The target is a YlxR family protein from Tomitella.

Target sequence: MARFGTEARHRSGSSVAPVRTCVGCRGRGFRTDLLRVVSRPAQESKAGVSAPQDAVAASVVPDPRRRLPGRGAWIHPSWECVHAAERRRAFARALRVRGNPDTRPLAEYMAQIAPVRGGADGR

Starting nanobody, numbered sequentially along its chain: QVQLQESGGGLVQPGGSLRLSCAASGFTSDIAAYRWYRQAPGEEREFVAFIIPSNGLTNYADSVKGRFTISRDNGKNTLYLQMNSLKPEDTAVYFCVAILVSFGPSWGQGTQVTVSS

In silico complex, binder last:
Amino acid sequence: MARFGTEARHRSGSSVAPVRTCVGCRGRGFRTDLLRVVSRPAQESKAGVSAPQDAVAASVVPDPRRRLPGRGAWIHPSWECVHAAERRRAFARALRVRGNPDTRPLAEYMAQIAPVRGGADGR
Amino acid sequence: QVQLQESGGGLVQPGGSLRLSCAASGFTSDIAAYRWYRQAPGEEREFVAFIIPSNGLTNYADSVKGRFTISRDNGKNTLYLQMNSLKPEDTAVYFCVAILVSFGPSWGQGTQVTVSS
């Protein structure tokens, strides 16, 4: 894909797209070129079931359709920016969650849409 | 933190089949996705297929759709690529790749597949 993942063009009919800061590289970009992410809270114990097996940290969930509620953060849909945000713990700060949120849902989404870099250390 | 070991490559006639395996070890809970790539001599690496362990979602390059099947064995941390109806243009080194949540990708050593009469 030559452009940001899921869309072939910028939003239709827009004269000016809002600008956001990527939490990975800290660069500014048009919202149309960034992926929105939100937090999903840690699961609480459920009445009437076994001890919760996924009662762990909150998670970072991709929101490519921009429909999920809550505080959002914005990131370039690239492995470089995702891993930079991980190293700097930027998701926790931007989403106002405690601890180190689980980014597996975001990584799984990225694995579907982004190329794997095999650059300097590839075979 | 993740080690990958491919096996199952070899020489096969056109129209034949091979099944590649990739054994994952180490911190395998950090794996978000597995991919197969291939590289023919003098060519860039080419995406072949992926699978996402958590939901079983798969996808394939157009050049292999309907002929190749990616799968995994949850109990053994083993990834497979079943290759049917092999053609000379499938000749390449095949690499298993683990896409990690916390780190850059981890690559296997590769296994040679040669399709020749």

Every structure and effect on binding described here is computed rather than measured.

The first mutant makes two CDR3 substitutions, S102K and F103H. S102 has no lasting contact, while F103 makes a backbone hydrogen bond to target H83. The predicted interaction benefits, and this mutant becomes the incumbent, the design that further substitutions build on. Histidine keeps the backbone bond, and lysine just reaches target E86 and N100. Attraction between lysine and glutamate may help, though either substitution could be responsible.

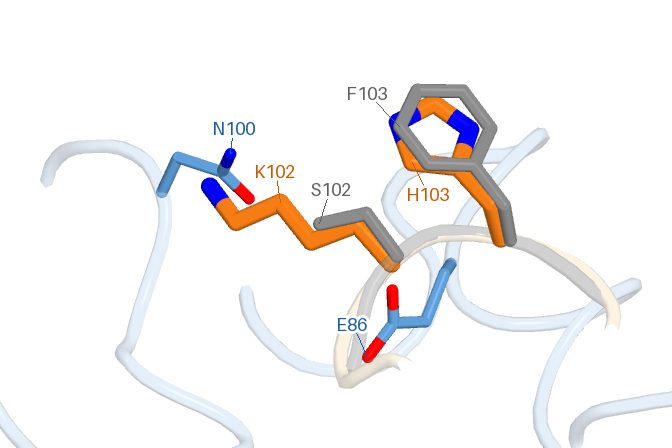
S102K and F103H near target E86 and N100, with old side chains gray, new ones orange and target residues blue. Each close-up shows one of several predicted models, with close polar atoms joined by dashes; the discussion ignores those that don't recur across predictions.

Next come V97A and I99Y in CDR3. V97 makes no regular contact, and I99 rests against target W79. Affinity is estimated to be close to that of the incumbent, which stays. Tyrosine adds contacts with target A111 and A114, but binder R35 and Y37 trade target V116 for nearby residues, so gains and losses may cancel.

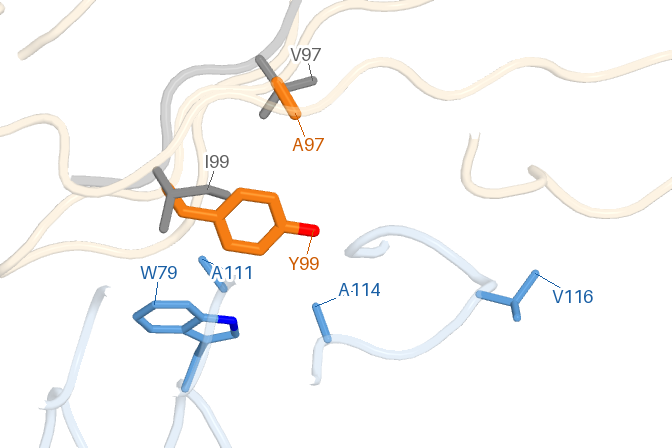
I99Y and V97A with target W79, A111, A114 and V116.

A33R in CDR1 is paired with I52T in CDR2. A33 grazes target A111, and I52 lies against target E108 and Q112. Against the incumbent, this mutant loses heavily on predicted affinity. It has no reliable placement on the target. Arginine may crowd the target's helix, while threonine offers it less nonpolar surface.

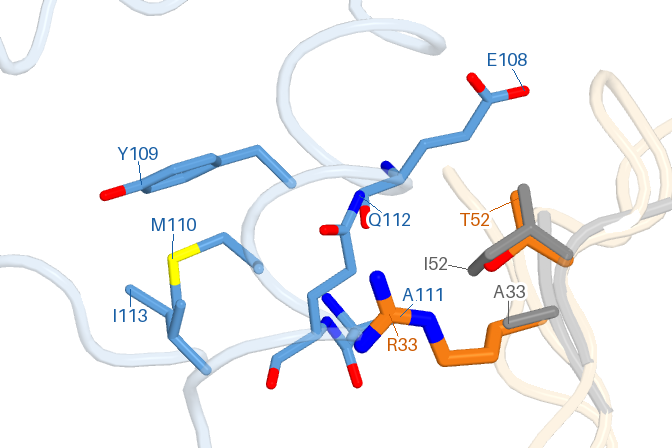
A33R and I52T, overlaid on the incumbent's pose, beside target residues E108 through I113.

Another mutant combines I52V with K102T, changing the isoleucine beside target E108 and Q112 and the lysine near target E86 and N100. It is expected to bind less tightly than the incumbent. Valine, one carbon shorter, keeps E108 but loses Q112, and threonine finds no steady partner. Lost reach at either position could explain the decline.

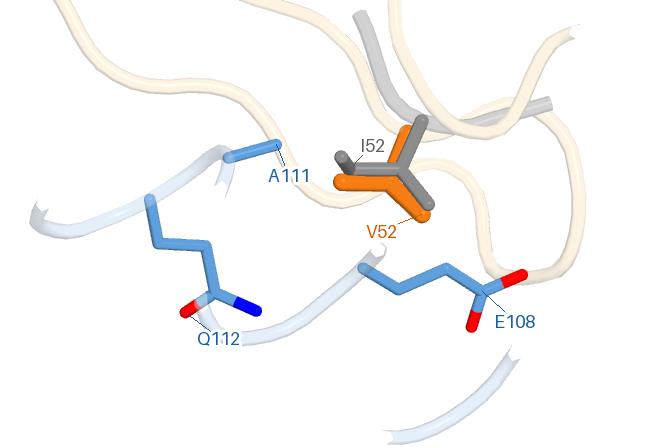
I52V with target E108, A111 and Q112.

S29G alters a CDR1 residue with a backbone hydrogen bond to target R104, while I99R replaces the side chain on target W79. Once both are introduced, the nanobody becomes a far weaker binder in the prediction. No dependable pose emerges. Glycine may loosen the loop, or a long, charged arginine may fit poorly beside the tryptophan.

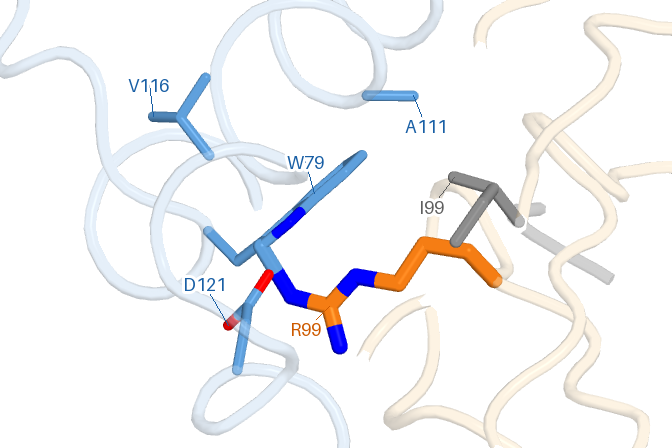
I99R with target W79, A111, V116 and D121.

F50R in CDR2 comes with G104N in CDR3. F50 leans on target Q112, and G104 brushes target H83. The modelled interaction suffers badly. Yet both contacts survive, and arginine adds a hydrogen bond to the backbone of target A111, so the contacts do not explain the loss.

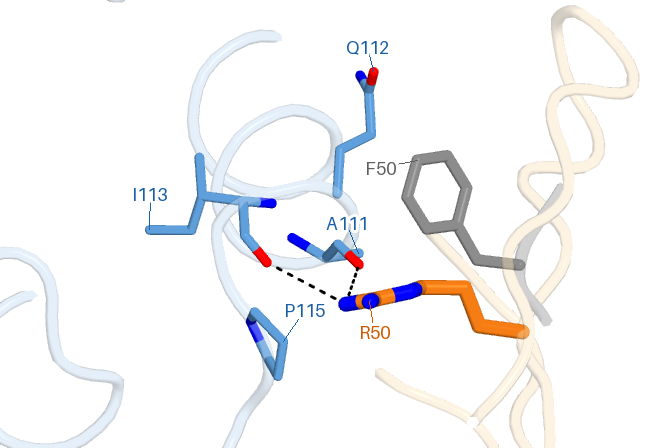
F50R with target A111, Q112, I113 and P115.

The next pair is I31T and K102N. I31, in CDR1, makes a backbone hydrogen bond to target R104, and K102 lightly touches target E86 and N100. Estimated affinity is far below the incumbent's. The complex cannot be placed with confidence, leaving lost hydrophobic support for CDR1 and lost positive charge as possible causes.

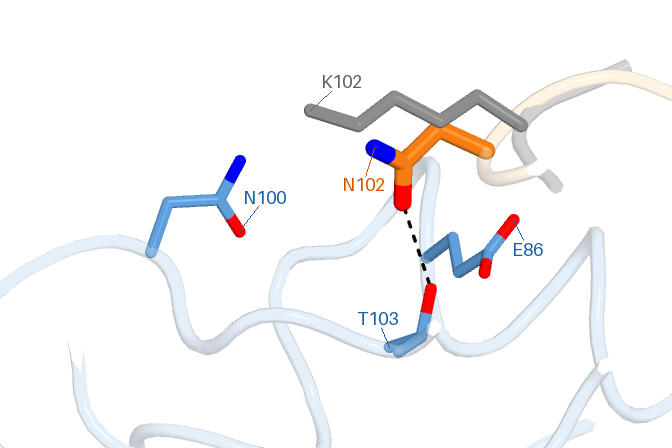
K102N with target E86, N100 and T103.

I52V and I99V trim two isoleucines, the first touching target E108 and Q112, the second target W79. This mutant loses to the incumbent on computed affinity. Binder V99 still meets the tryptophan, but V52 again gives up target Q112. That repeated loss suggests the longer side chain matters at position 52, although I52V has not been tested alone.

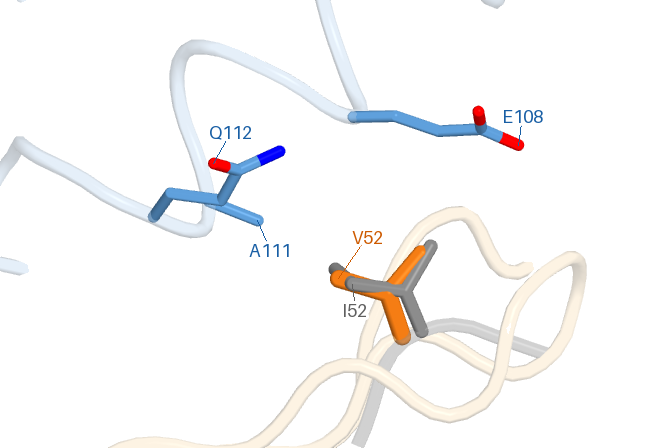
I52V beside target E108, A111 and Q112.

In CDR3, I99N changes the residue on target W79, and V101I changes the one against target R104 and A107. This mutant is predicted to bind more tightly than the incumbent, and both substitutions are carried forward. The old contacts remain, binder L100 and I101 gain backbone hydrogen bonds to target H83, and binder K102 settles against target E86. The loop seems to seat better, though the credit cannot be divided between the substitutions.

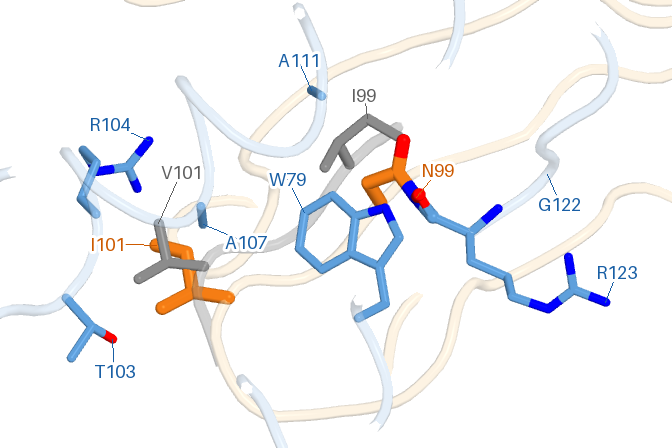
V101I and I99N with target residues including W79, R104, A107 and A111.

N99Y and I101M revisit those positions, where asparagine touches target W79 and isoleucine engages target H83, R104 and A107. With these in place, the nanobody is modelled as a much weaker binder. The pose shifts: tyrosine adds target A111 and binder R35 gains contacts, but methionine misses target A107. Binder I52 and L57 also leave target Q112, and binder K102 leaves target E86. Tyrosine at 99 was tolerated earlier, so methionine or the combination may be the trouble.

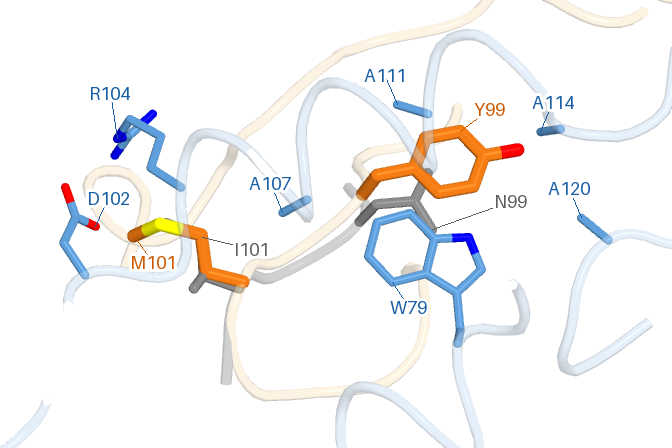
I101M and N99Y with target residues including W79, R104, A107 and A111.

L57Y replaces a CDR2 leucine lying on target Q112, while I101V shortens the residue at target H83, R104 and A107. The predicted interaction suffers greatly. No clear binding arrangement appears. Earlier designs docked with valine at 101, which casts suspicion on the bulky tyrosine, though valine may also pair poorly with binder N99.

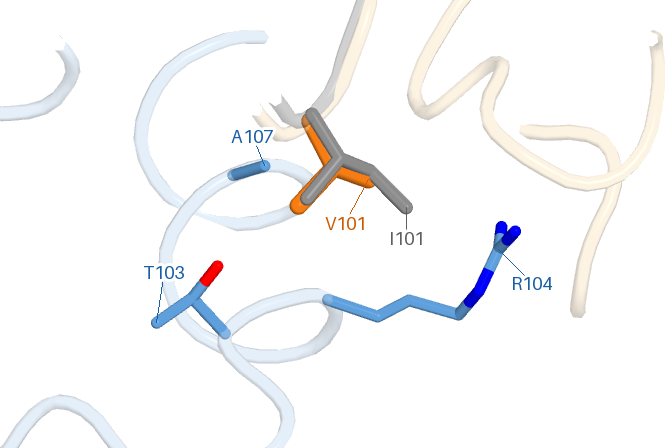
I101V, overlaid on the incumbent's pose, with target T103, R104 and A107.

F50I removes the ring that now touches target Q112 and P115, and I101D puts an acid at the position contacting target H83, R104 and A107. Affinity is estimated to be much lower than the incumbent's. The pose is uncertain. Despite the nearby arginine, aspartate probably cannot replace isoleucine's nonpolar packing, and losing the ring may add to the cost.

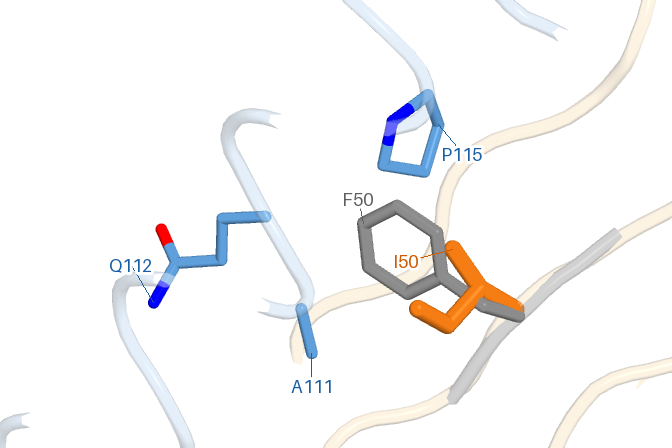
F50I, overlaid on the incumbent's pose, with target A111, Q112 and P115.

S29I and H103L change residues that make backbone hydrogen bonds to target R104 and H83, respectively. Against the incumbent, the mutant loses by a wide margin on predicted affinity. It finds no convincing pose. Side chains influence loop shape, so these hydrophobic replacements could disturb even bonds made through the backbone.

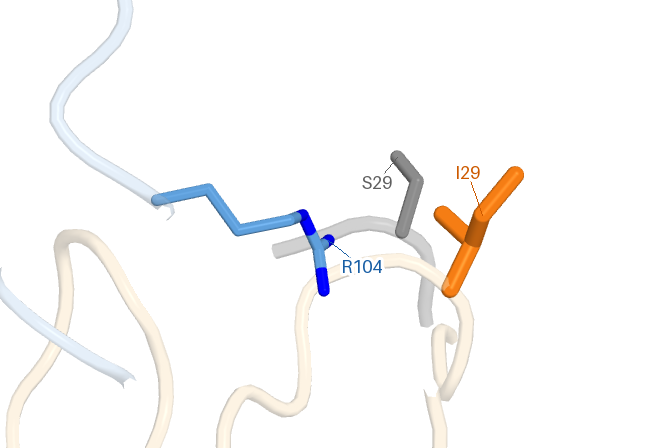
S29I beside target R104.

R35Y in CDR1 is joined by G104D. R35 donates a hydrogen bond to the backbone of target A111, and G104 skims target H83. The mutant is expected to bind far less tightly than the incumbent. Tyrosine touches target V116 instead of making that bond. Aspartate still skims target H83, but binder L100 and I101 lose their bonds to it. Either disruption could account for the drop.

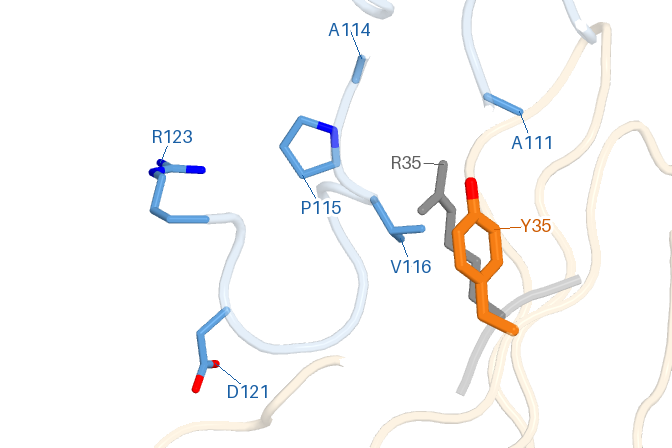
R35Y with target residues including A111, A114, P115 and V116.

F50L and L57I alter two CDR2 residues against target Q112, with F50 also reaching target P115. The nanobody becomes neither a tighter nor a weaker binder by prediction, so the incumbent stays. Leucine keeps Q112 but loses P115, and isoleucine only grazes Q112. This patch appears to tolerate some reshaping when it stays hydrophobic.

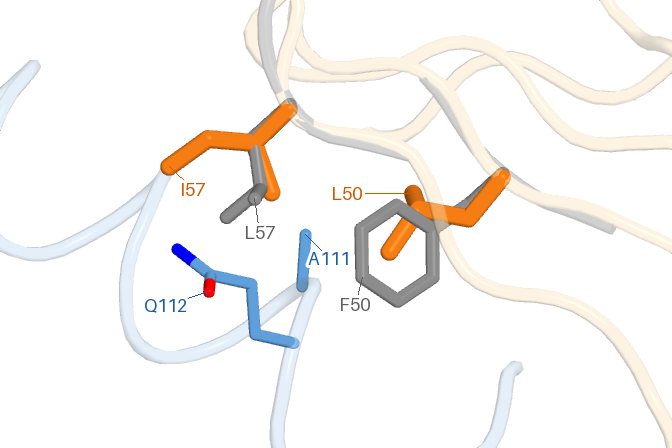
F50L and L57I with target A111 and Q112, the incumbent overlaid on the mutant's pose.

N59D in CDR2 accompanies L100I in CDR3. N59 has slight contact with target V116, and L100 makes a backbone hydrogen bond to target H83. The computed interaction suffers severely. Without a trustworthy pose the cause is unclear, but isoleucine's branching near the backbone could distort CDR3, or the new charge could be unwelcome.

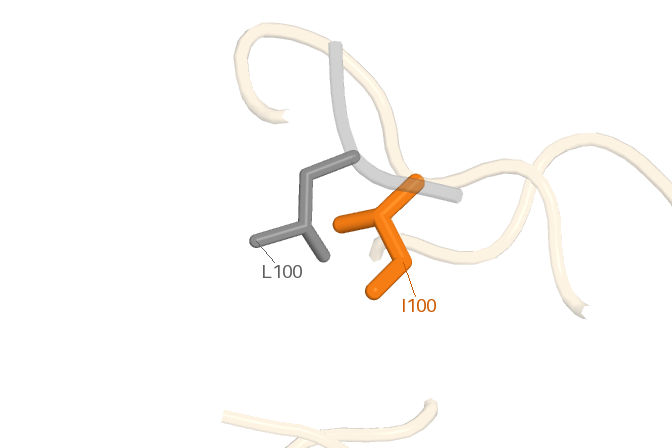
L100I, with no target residue close enough to draw.

The best design overall carries I99N, V101I, S102K and F103H. It is predicted to bind far better than the starting nanobody, with moderate confidence in its modelled interface.

Final sequence: QVQLQESGGGLVQPGGSLRLSCAASGFTSDIAAYRWYRQAPGEEREFVAFIIPSNGLTNYADSVKGRFTISRDNGKNTLYLQMNSLKPEDTAVYFCVANLIKHGPSWGQGTQVTVSS

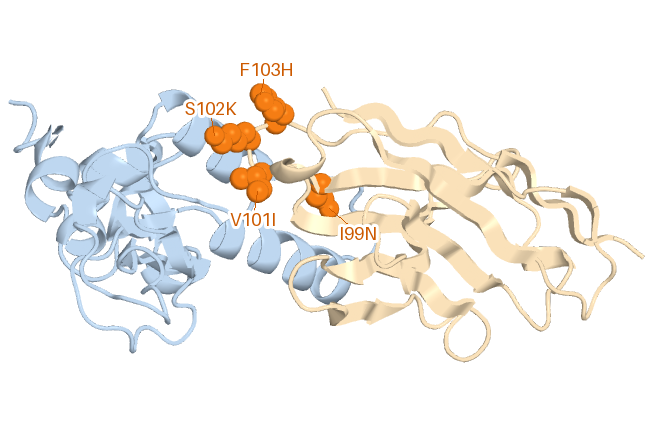
The final complex, with the target pale blue, the binder pale orange and the substituted side chains as orange spheres.

The predictions favor a binder whose CDR3 backbone meets target H83 through positions 100, 101 and 103. Around those bonds, the best combination has a compact asparagine at 99 against target W79, isoleucine at 101 against target R104 and A107, and a positive lysine at 102 beside target E86. Leucine at 100, histidine at 103 and glycine at 104 may help hold that shape.

Along the helix bearing target E108 and Q112, they favor hydrophobic side chains at binder positions 50, 52 and 57, particularly isoleucine at 52, with binder S54 hydrogen bonding to the glutamate. CDR1 contributes backbone bonds from S29 and I31 to target R104, and a bond from R35 to the backbone of target A111.

The predictions disfavor arginine at binder positions 33, 50 or 99, aspartate at 59, 101 or 104, shorter side chains at 52 or 102, and replacement of those CDR1 anchors. Because every mutant changes two residues, these warnings are inferences from pairs of substitutions.